# Tuning an antibody Fv against an Enterobacteriaceae cytoplasmic protein

The target was a cytoplasmic protein from Enterobacteriaceae, or possibly one domain of it. Every structure and binding outcome here was computed, not measured.

Target sequence: MLAKYINMALLDSEPSATCQSETERDELSEVVKITSTWTFPDGVVIQCIREDELFQESVNQCPECWINWTVIESAGFPVLPRQKNFFNFCQQRFWLRKNIEIYHDT

Starting Fv: VH: EVQLVESGGGLVQPGGSLRLSCAASGFTISDDEMHWVRQAPGKGLEWVAKIHTNFSPIYYADSVKGRFTISADTSKNTAYLQMNSLRAEDTAVYYCSREDGDSADDRMDYWGQGTLVTVSS VL: DIQMTQSPSSLSASVGDRVTITCRASQDIYYDLAWYQQKPGKAPKLLIYSTDYLESGVPSRFSGSRSGTDFTLTISSLQPEDFATYYCQQSFWRRGITFGQGTKVEIK

Co-folded model of the target and the binder:
Amino acid sequence: MLAKYINMALLDSEPSATCQSETERDELSEVVKITSTWTFPDGVVIQCIREDELFQESVNQCPECWINWTVIESAGFPVLPRQKNFFNFCQQRFWLRKNIEIYHDT
Amino acid sequence: EVQLVESGGGLVQPGGSLRLSCAASGFTISDDEMHWVRQAPGKGLEWVAKIHTNFSPIYYADSVKGRFTISADTSKNTAYLQMNSLRAEDTAVYYCSREDGDSADDRMDYWGQGTLVTVSS
Amino acid sequence: DIQMTQSPSSLSASVGDRVTITCRASQDIYYDLAWYQQKPGKAPKLLIYSTDYLESGVPSRFSGSRSGTDFTLTISSLQPEDFATYYCQQSFWRRGITFGQGTKVEIK
């Protein structure tokens, strides 16, 4: 389950996992792009690409933030889905809660 | 059973306005992404707009940005497409579709039957 | 802005033939590609999502594959009900969605 690995990455709950991150700032297009790659001890590798707008003026609780998670290496496990996009952190949180509950019950 | 029913299509003059409705049943639209996809006569599919009522910004194809507005009324379980400043090239069958937000990305698993919009003088 | 180039635009085939339709993305979309079937006067129907996952109720003669940015829909043994137009769709684009231009499969 991709949701399991995302949750472990976001909570930093797997001490043997490693993360490498790169940040690209483009002030002309007003975007910060962060690429984070997690390698887990079972050999699974997932990558997160996150784009934040530099001068966001939204006052709502879920400002726009493009987030992509991609399975780079599944290490022979059924890590599904292979990709997942979110357009803000609230959508990500909602999806993770639903998919963690399903995973936990099975 | 999941169903989507579009309505509100018709004949309209260039520069006119029309509002399409997509009535949903068998699921709650607040949990999913709703899309409008159009198809001009004899042409391919063109994505128009998407909305997630709770969590996402609204997105539009460049061809309709500033003229069309997607919205939803969760109390009526209905999505809408307000079309203003209509042009001849907006003539198409308009489909609404559901993207299941709980599974894989951009899995448009249910589609309505479509409603025809004709923009002609 | 991701362009999807579908080929061929049309093909003629006989019942029982193996049919292959290709879709090329203008940049890497990893596995984020779906295939739809559309018959005249009908709404599109989802066949395959995430490159190679068969939607429920879709016959196993349909399959999908990926090689880099090239995606392939295969019908292993064409049936009379498979004469239709097929569209690929990417969903990796940050602000929207792109369909290929379609491939019409006609009886020979």

Residues are numbered sequentially along each chain. Binder residues carry a VH or VL label, and all others belong to the target.

In the starting design, CDR-H2 lay against the target's Phe87 and the helix bearing Cys90, Gln91 and Phe94, while CDR-H3 reached Lys84, Asn85, Trp95 and Lys98. The VL loops covered the target from Leu80 to Asn85, along with strand residues Glu51, Trp66 and Asn68. Each candidate was built on the best design so far and compared with it.

## 1. VH G101N / VL R94P

VH Gly101 hydrogen-bonded to Trp95 through its backbone, while VL Arg94 formed a salt bridge with Glu51 and leaned on Trp66. Replacing both was predicted to be neutral, so the starting design stayed. VH Asn101 added hydrogen bonds to Lys84, and VL Pro94 packed against Trp66 and Phe87, perhaps offsetting the lost salt bridge.

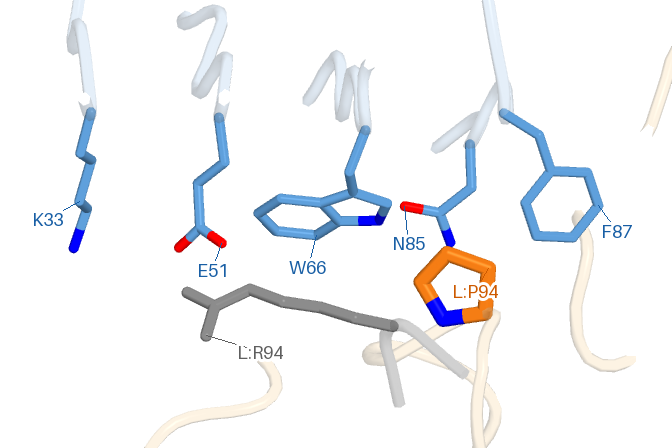
VL R94P near the target's Glu51, Trp66 and Phe87, with the old side chain gray, the new one orange and target residues blue. The close-ups each come from a single predicted structure, whose polar contacts are dashed; the text counts only contacts that most of the models share.

## 2. VH D105A / VL R94Y

VH Asp105 paired with Lys84 and hydrogen-bonded to both the backbone and side chain of Asn85, while VL Arg94 paired with Glu51. The modelled interaction got weaker, and the mutations were dropped. No reliable pose emerged. Removing salt bridges on both chains was a plausible cause, though neither loss was tested alone.

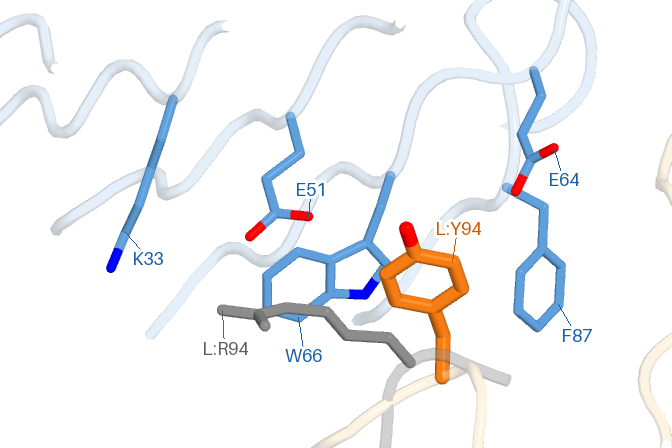
VL R94Y beside the target's Glu51, Trp66 and Phe87.

## 3. VL T51R/R94P

VL Thr51 only grazed Arg82, and VL Arg94 again gave up its pairing with Glu51. This combination was computed to be unfavorable and was discarded. Its placement was uncertain. Since R94P had been tolerated in candidate 1, suspicion fell on the new positive charge near Arg82, although G101N could have masked a cost earlier.

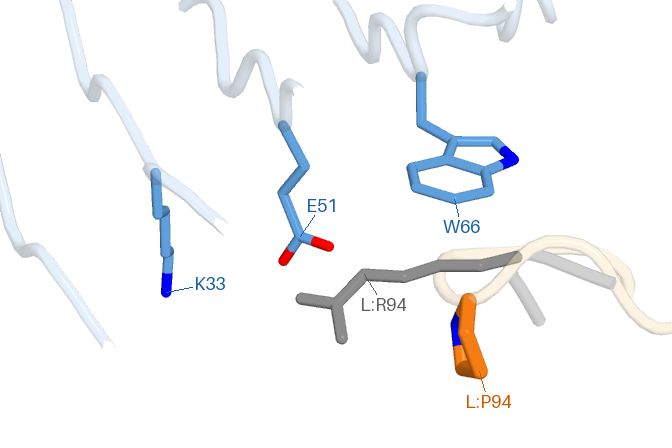
VL R94P with the target's Lys33, Glu51 and Trp66.

## 4. VL D52E

VL Asp52 formed a salt bridge with Arg82. Lengthening it to glutamate was predicted to diminish binding, so aspartate stayed. The model could not settle on a pose. Because the charge was unchanged, the site probably depended on exactly where the carboxylate sat.

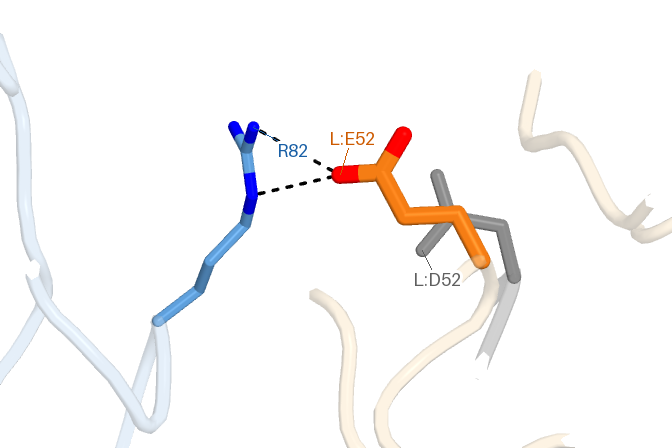
VL D52E next to the target's Arg82.

## 5. VL D32L/T51I

VL Asp32 rested on Gln83 and hydrogen-bonded to Asn85, while VL Thr51 brushed Arg82. Predicted binding was essentially unchanged, and neither mutation was kept. VL Leu32 packed against Gln83 and Asn85, VL Ile51 made no lasting contact, and VL Trp93 gained packing on Glu51 and Trp66. Nonpolar contact may have substituted for the hydrogen bond.

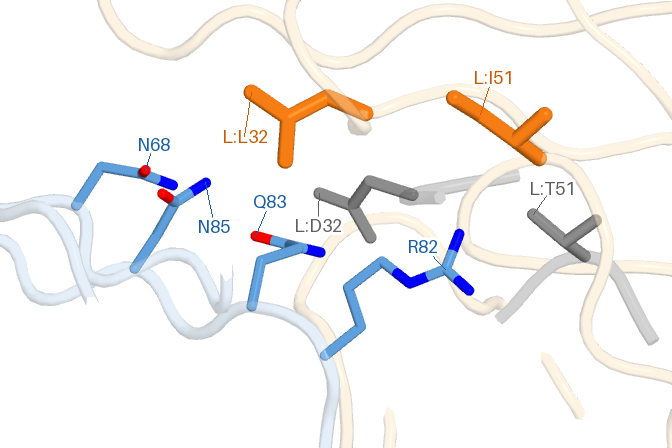
VL D32L and T51I around the target's Arg82, Gln83 and Asn85.

## 6. VL Y30F/F92Y

VL Tyr30 lightly touched Gln47 and Thr70, and VL Phe92 lay on Trp66 and Asn68. The swaps were predicted to be neutral and were not adopted. VL Phe30 packed on Thr70, and VL Tyr92 on Asn68 and Gln83. With both rings preserved, the hydroxyl groups seemed to matter little.

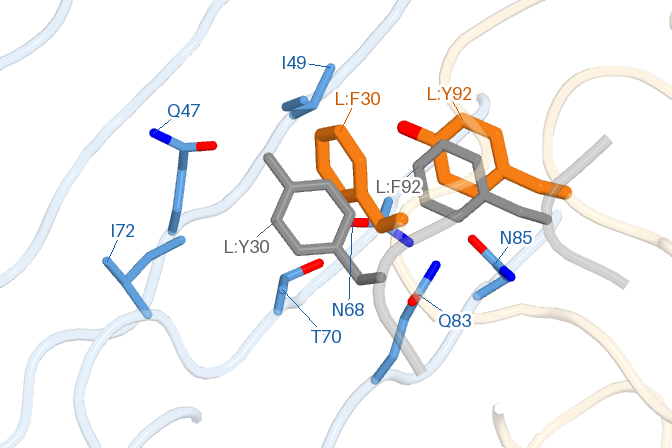
VL Y30F and F92Y near the target's Asn68, Thr70 and Gln83.

## 7. VH P57F/S103Q

VH Pro57 sat against Phe87, and the backbone of VH Ser103 hydrogen-bonded to Lys84. The pair was predicted to boost binding and became the best design so far. VH Phe57 covered both Phe87 and Gln91, whereas VH Gln103 only skimmed Pro81. VL Tyr31 also gained a backbone hydrogen bond to Gln83. Broader aromatic packing was a likely explanation, but neither mutation was isolated.

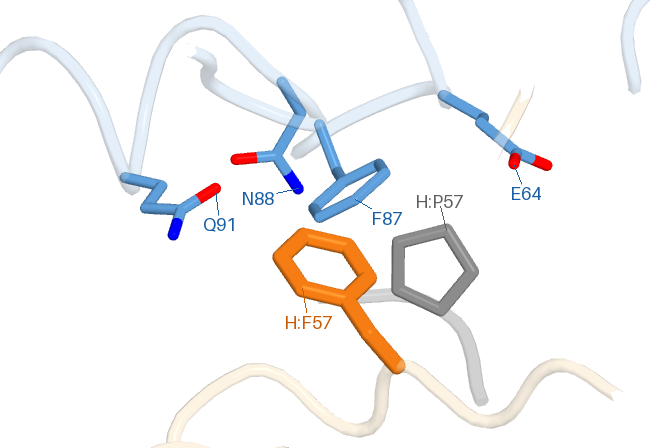
VH P57F beside the target's Phe87 and Gln91.

## 8. VH D105P / VL Y30D

VH Asp105 still gripped Lys84 and Asn85, and VL Tyr30 now rested on Thr70. The mutations were predicted to be strongly deleterious and were set aside. No dependable pose was found. Like alanine earlier, proline could not supply the carboxylate's interactions. It may also have distorted the loop, and losing the VL ring could have added to the cost.

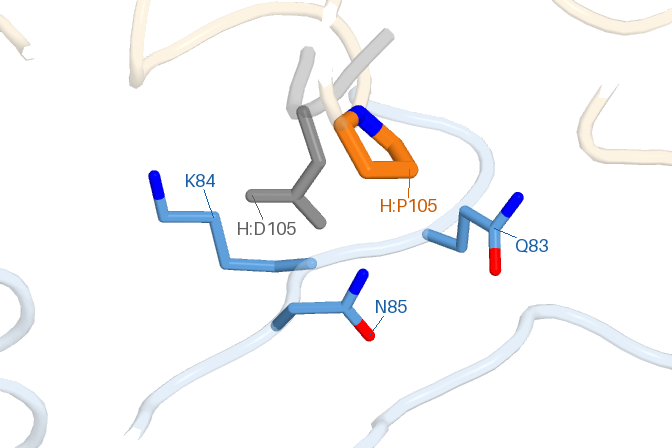
VH D105P by the target's Gln83, Lys84 and Asn85.

## 9. VH K50V

VH Lys50 packed against Phe87. With valine there, the modelled interaction was about as strong, so lysine was retained. VH Val50 made no steady contact, and the salt bridge to Lys84 passed from VH Asp105 to VH Asp106. The lysine appeared dispensable, possibly because the interface could readjust.

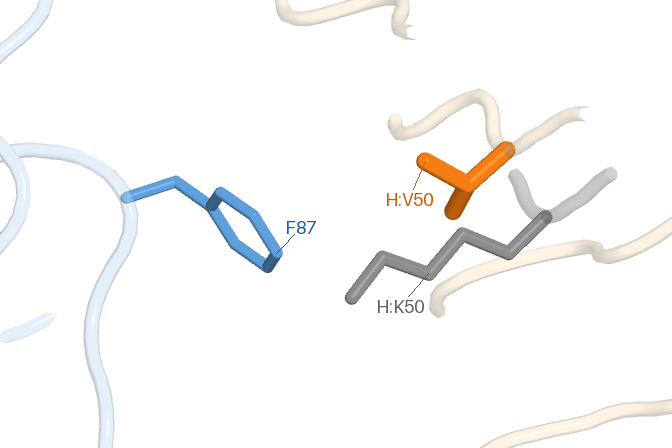
VH K50V near the target's Phe87.

## 10. VL Y53N/F92I

VL Tyr53 lay over Leu80 and Arg82. VL Phe92 packed on Asn68 and Gln83, with a backbone hydrogen bond to Asn85. The modelled interaction got much weaker, and the candidate was dropped. Its binding mode was unresolved, but the smaller side chains probably could not replace the flat surfaces of the rings.

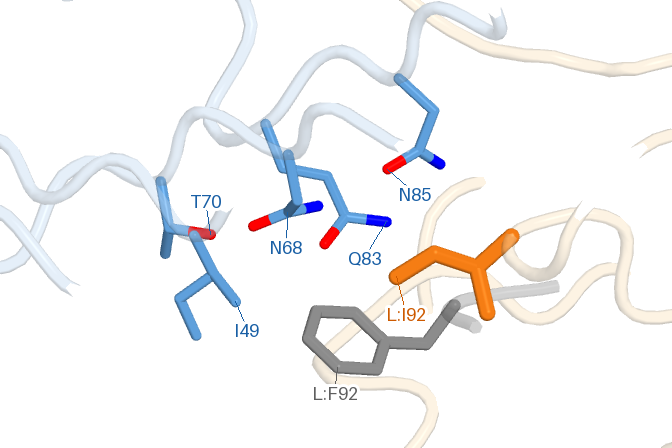
VL F92I among the target's Asn68, Gln83 and Asn85.

## 11. VH F55Y / VL S91N

VH Phe55 nestled against Cys90, Gln91 and Phe94, and the backbone of VL Ser91 hydrogen-bonded to Asn85. The changes were computed to be unfavorable and went no further. VH Tyr55 kept the same packing partners, but VL Asn91 scarcely reached Asn85. The lost hydrogen bond may have been responsible, though the added hydroxyl could not be ruled out.

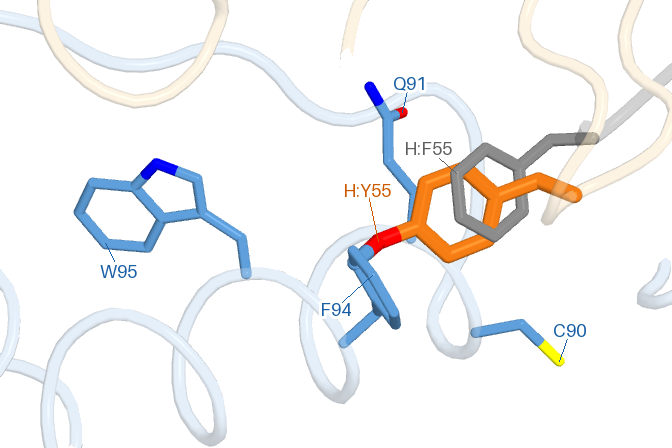
VH F55Y against the target's Cys90, Gln91 and Phe94.

## 12. VL D52W

This mutation replaced VL Asp52, the salt-bridge partner of Arg82, with a bulky neutral ring. It was predicted to diminish binding sharply and was not kept. The complex had no trustworthy pose. Together with D52E, this suggested that the position needed a side chain both short and acidic.

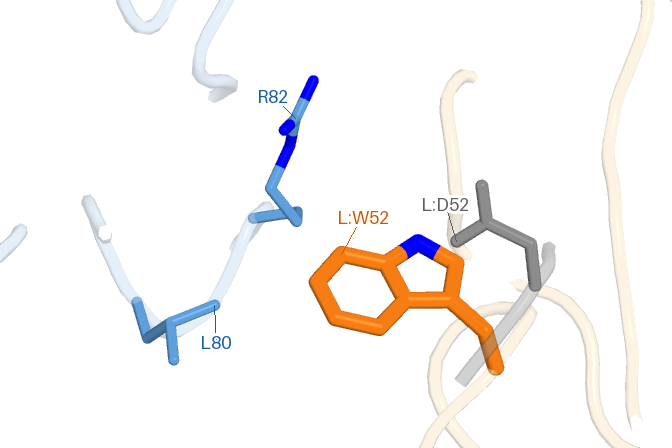
VL D52W near the target's Leu80 and Arg82.

## 13. VH F55E / VL S50W

VH Phe55 covered the Cys90, Gln91 and Phe94 patch, while VL Ser50 made a backbone hydrogen bond to Arg82. The pair was computed to be highly unfavorable and was discarded. The Fv could not be placed with confidence. A charge on a largely nonpolar patch, crowding near Arg82, or both could have been the cause.

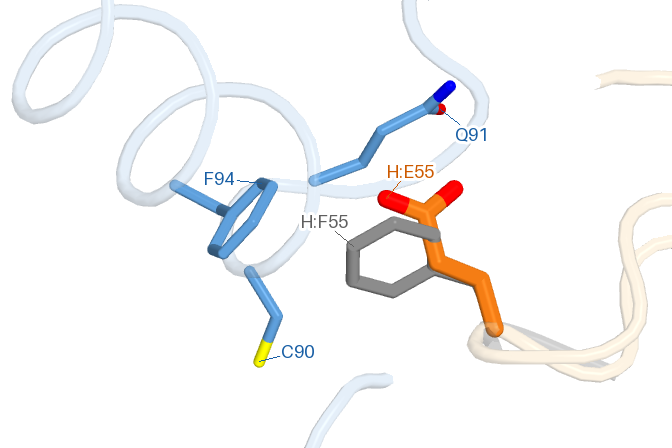
VH F55E, laid onto the earlier design's pose, with the target's Cys90, Gln91 and Phe94.

## 14. VL Y31G/Y53L

VL Tyr31 packed on Arg82 and hydrogen-bonded to Gln83 through its backbone, and VL Tyr53 touched Leu80 and Arg82. These mutations were predicted to be deleterious, so both tyrosines stayed. The pose was again uncertain. Aromatic rings pack well against arginine, and stripping them from around Arg82 probably removed that support.

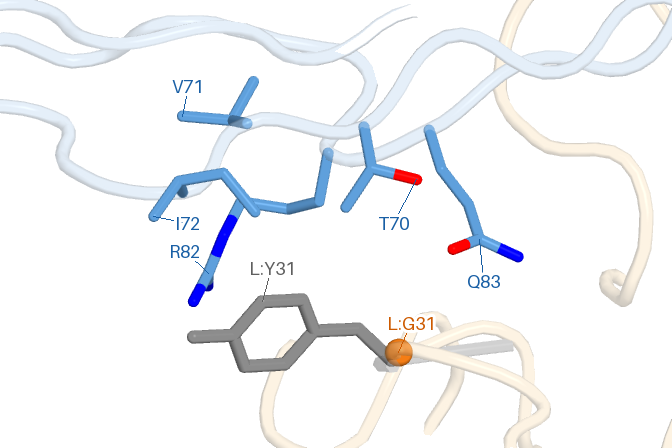
VL Y31G near the target's Thr70, Arg82 and Gln83.

## 15. VH H52F/Y59V

VH His52 made only glancing contact with Gln91, and VH Tyr59 lay against Phe87. The modelled interaction got stronger, and both mutations were carried forward. VH Phe52 packed on Phe87 and Gln91, VH Val59 had no persistent contact, and VH Phe57 now reached Trp66. The new ring may have filled the site better, or trimming the tyrosine may have made room for its neighbors.

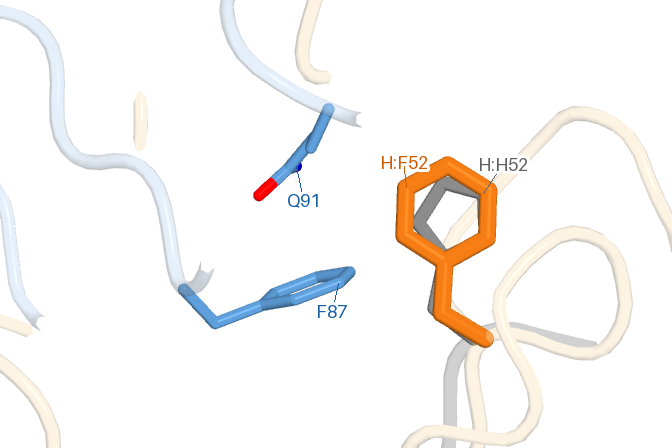
VH H52F beside the target's Phe87 and Gln91.

## 16. VL W93S

By now VL Trp93 packed on Ile49, Glu51, Trp66 and Asn68 and hydrogen-bonded to Glu51. Shrinking it to serine was predicted to be strongly beneficial, and the mutation was kept. VL Ser93 merely brushed Trp66 and Phe87. Elsewhere, VH Glu33 regained its hydrogen bond to Gln91, and VH Lys50 and Val59 settled on Phe87, while the CDR-H2 phenylalanines lost some packing. These exchanges did not clearly explain so large a gain, but the tryptophan may have kept the Fv from seating well.

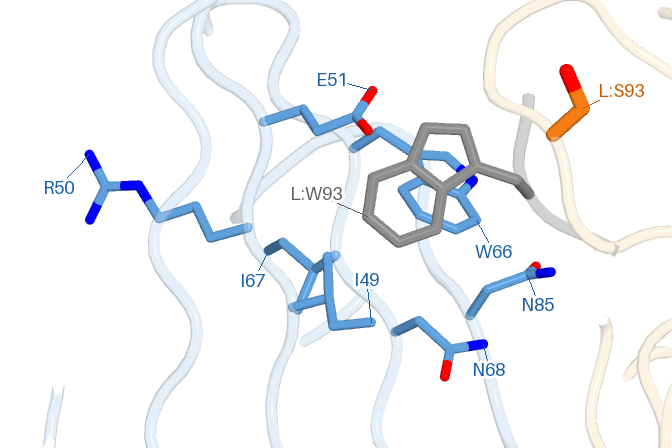
VL W93S near the target's Ile49, Glu51, Trp66 and Asn68.

## The final design

Candidate 16 was the best overall, carrying VH H52F/P57F/Y59V/S103Q and VL W93S. It had a confidently modelled interface and was predicted to bind far better than the start.

Final Fv: VH: EVQLVESGGGLVQPGGSLRLSCAASGFTISDDEMHWVRQAPGKGLEWVAKIFTNFSFIVYADSVKGRFTISADTSKNTAYLQMNSLRAEDTAVYYCSREDGDQADDRMDYWGQGTLVTVSS VL: DIQMTQSPSSLSASVGDRVTITCRASQDIYYDLAWYQQKPGKAPKLLIYSTDYLESGVPSRFSGSRSGTDFTLTISSLQPEDFATYYCQQSFSRRGITFGQGTKVEIK

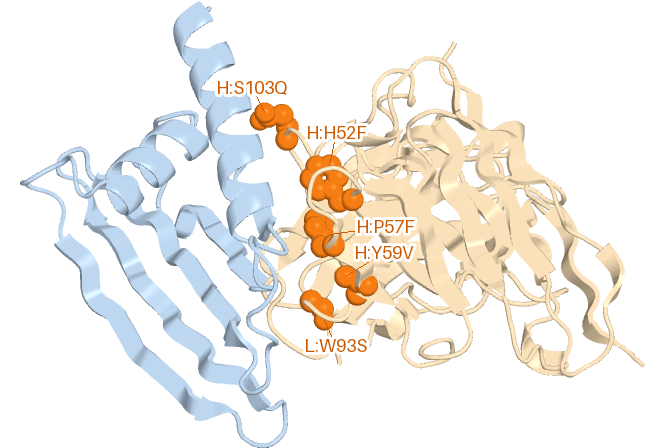
The final complex, with the target pale blue, the binder pale orange and side chains that differ from the start as orange spheres.

## What this target wants

The predictions favored aromatic cover for the target's Phe87, Cys90, Gln91 and Phe94, supplied by phenylalanines at VH 52, 55 and 57. They also favored acids facing its basic residues, most clearly VL Asp52 at Arg82. VH Asp105 at Lys84 and Asn85 appeared important too, and VH Asp102, never varied, paired with Lys98. VL Arg94 complemented Glu51 and Glu53, though it was replaceable in one combination.

On the VL side, the models favored keeping rings at 31, 53 and 92 and serines at 50 and 91, although that evidence came from paired mutations. The clearest predicted gain came from a small side chain at VL 93, where extensive contacts had been a poor guide to value.

The predictions argued against bulk at VL 93 and against lengthening or neutralizing VL Asp52. More tentatively, they disfavored removing VH Asp105, putting a charge at VH 55, or adding positive charge or bulk beside the target's Arg82.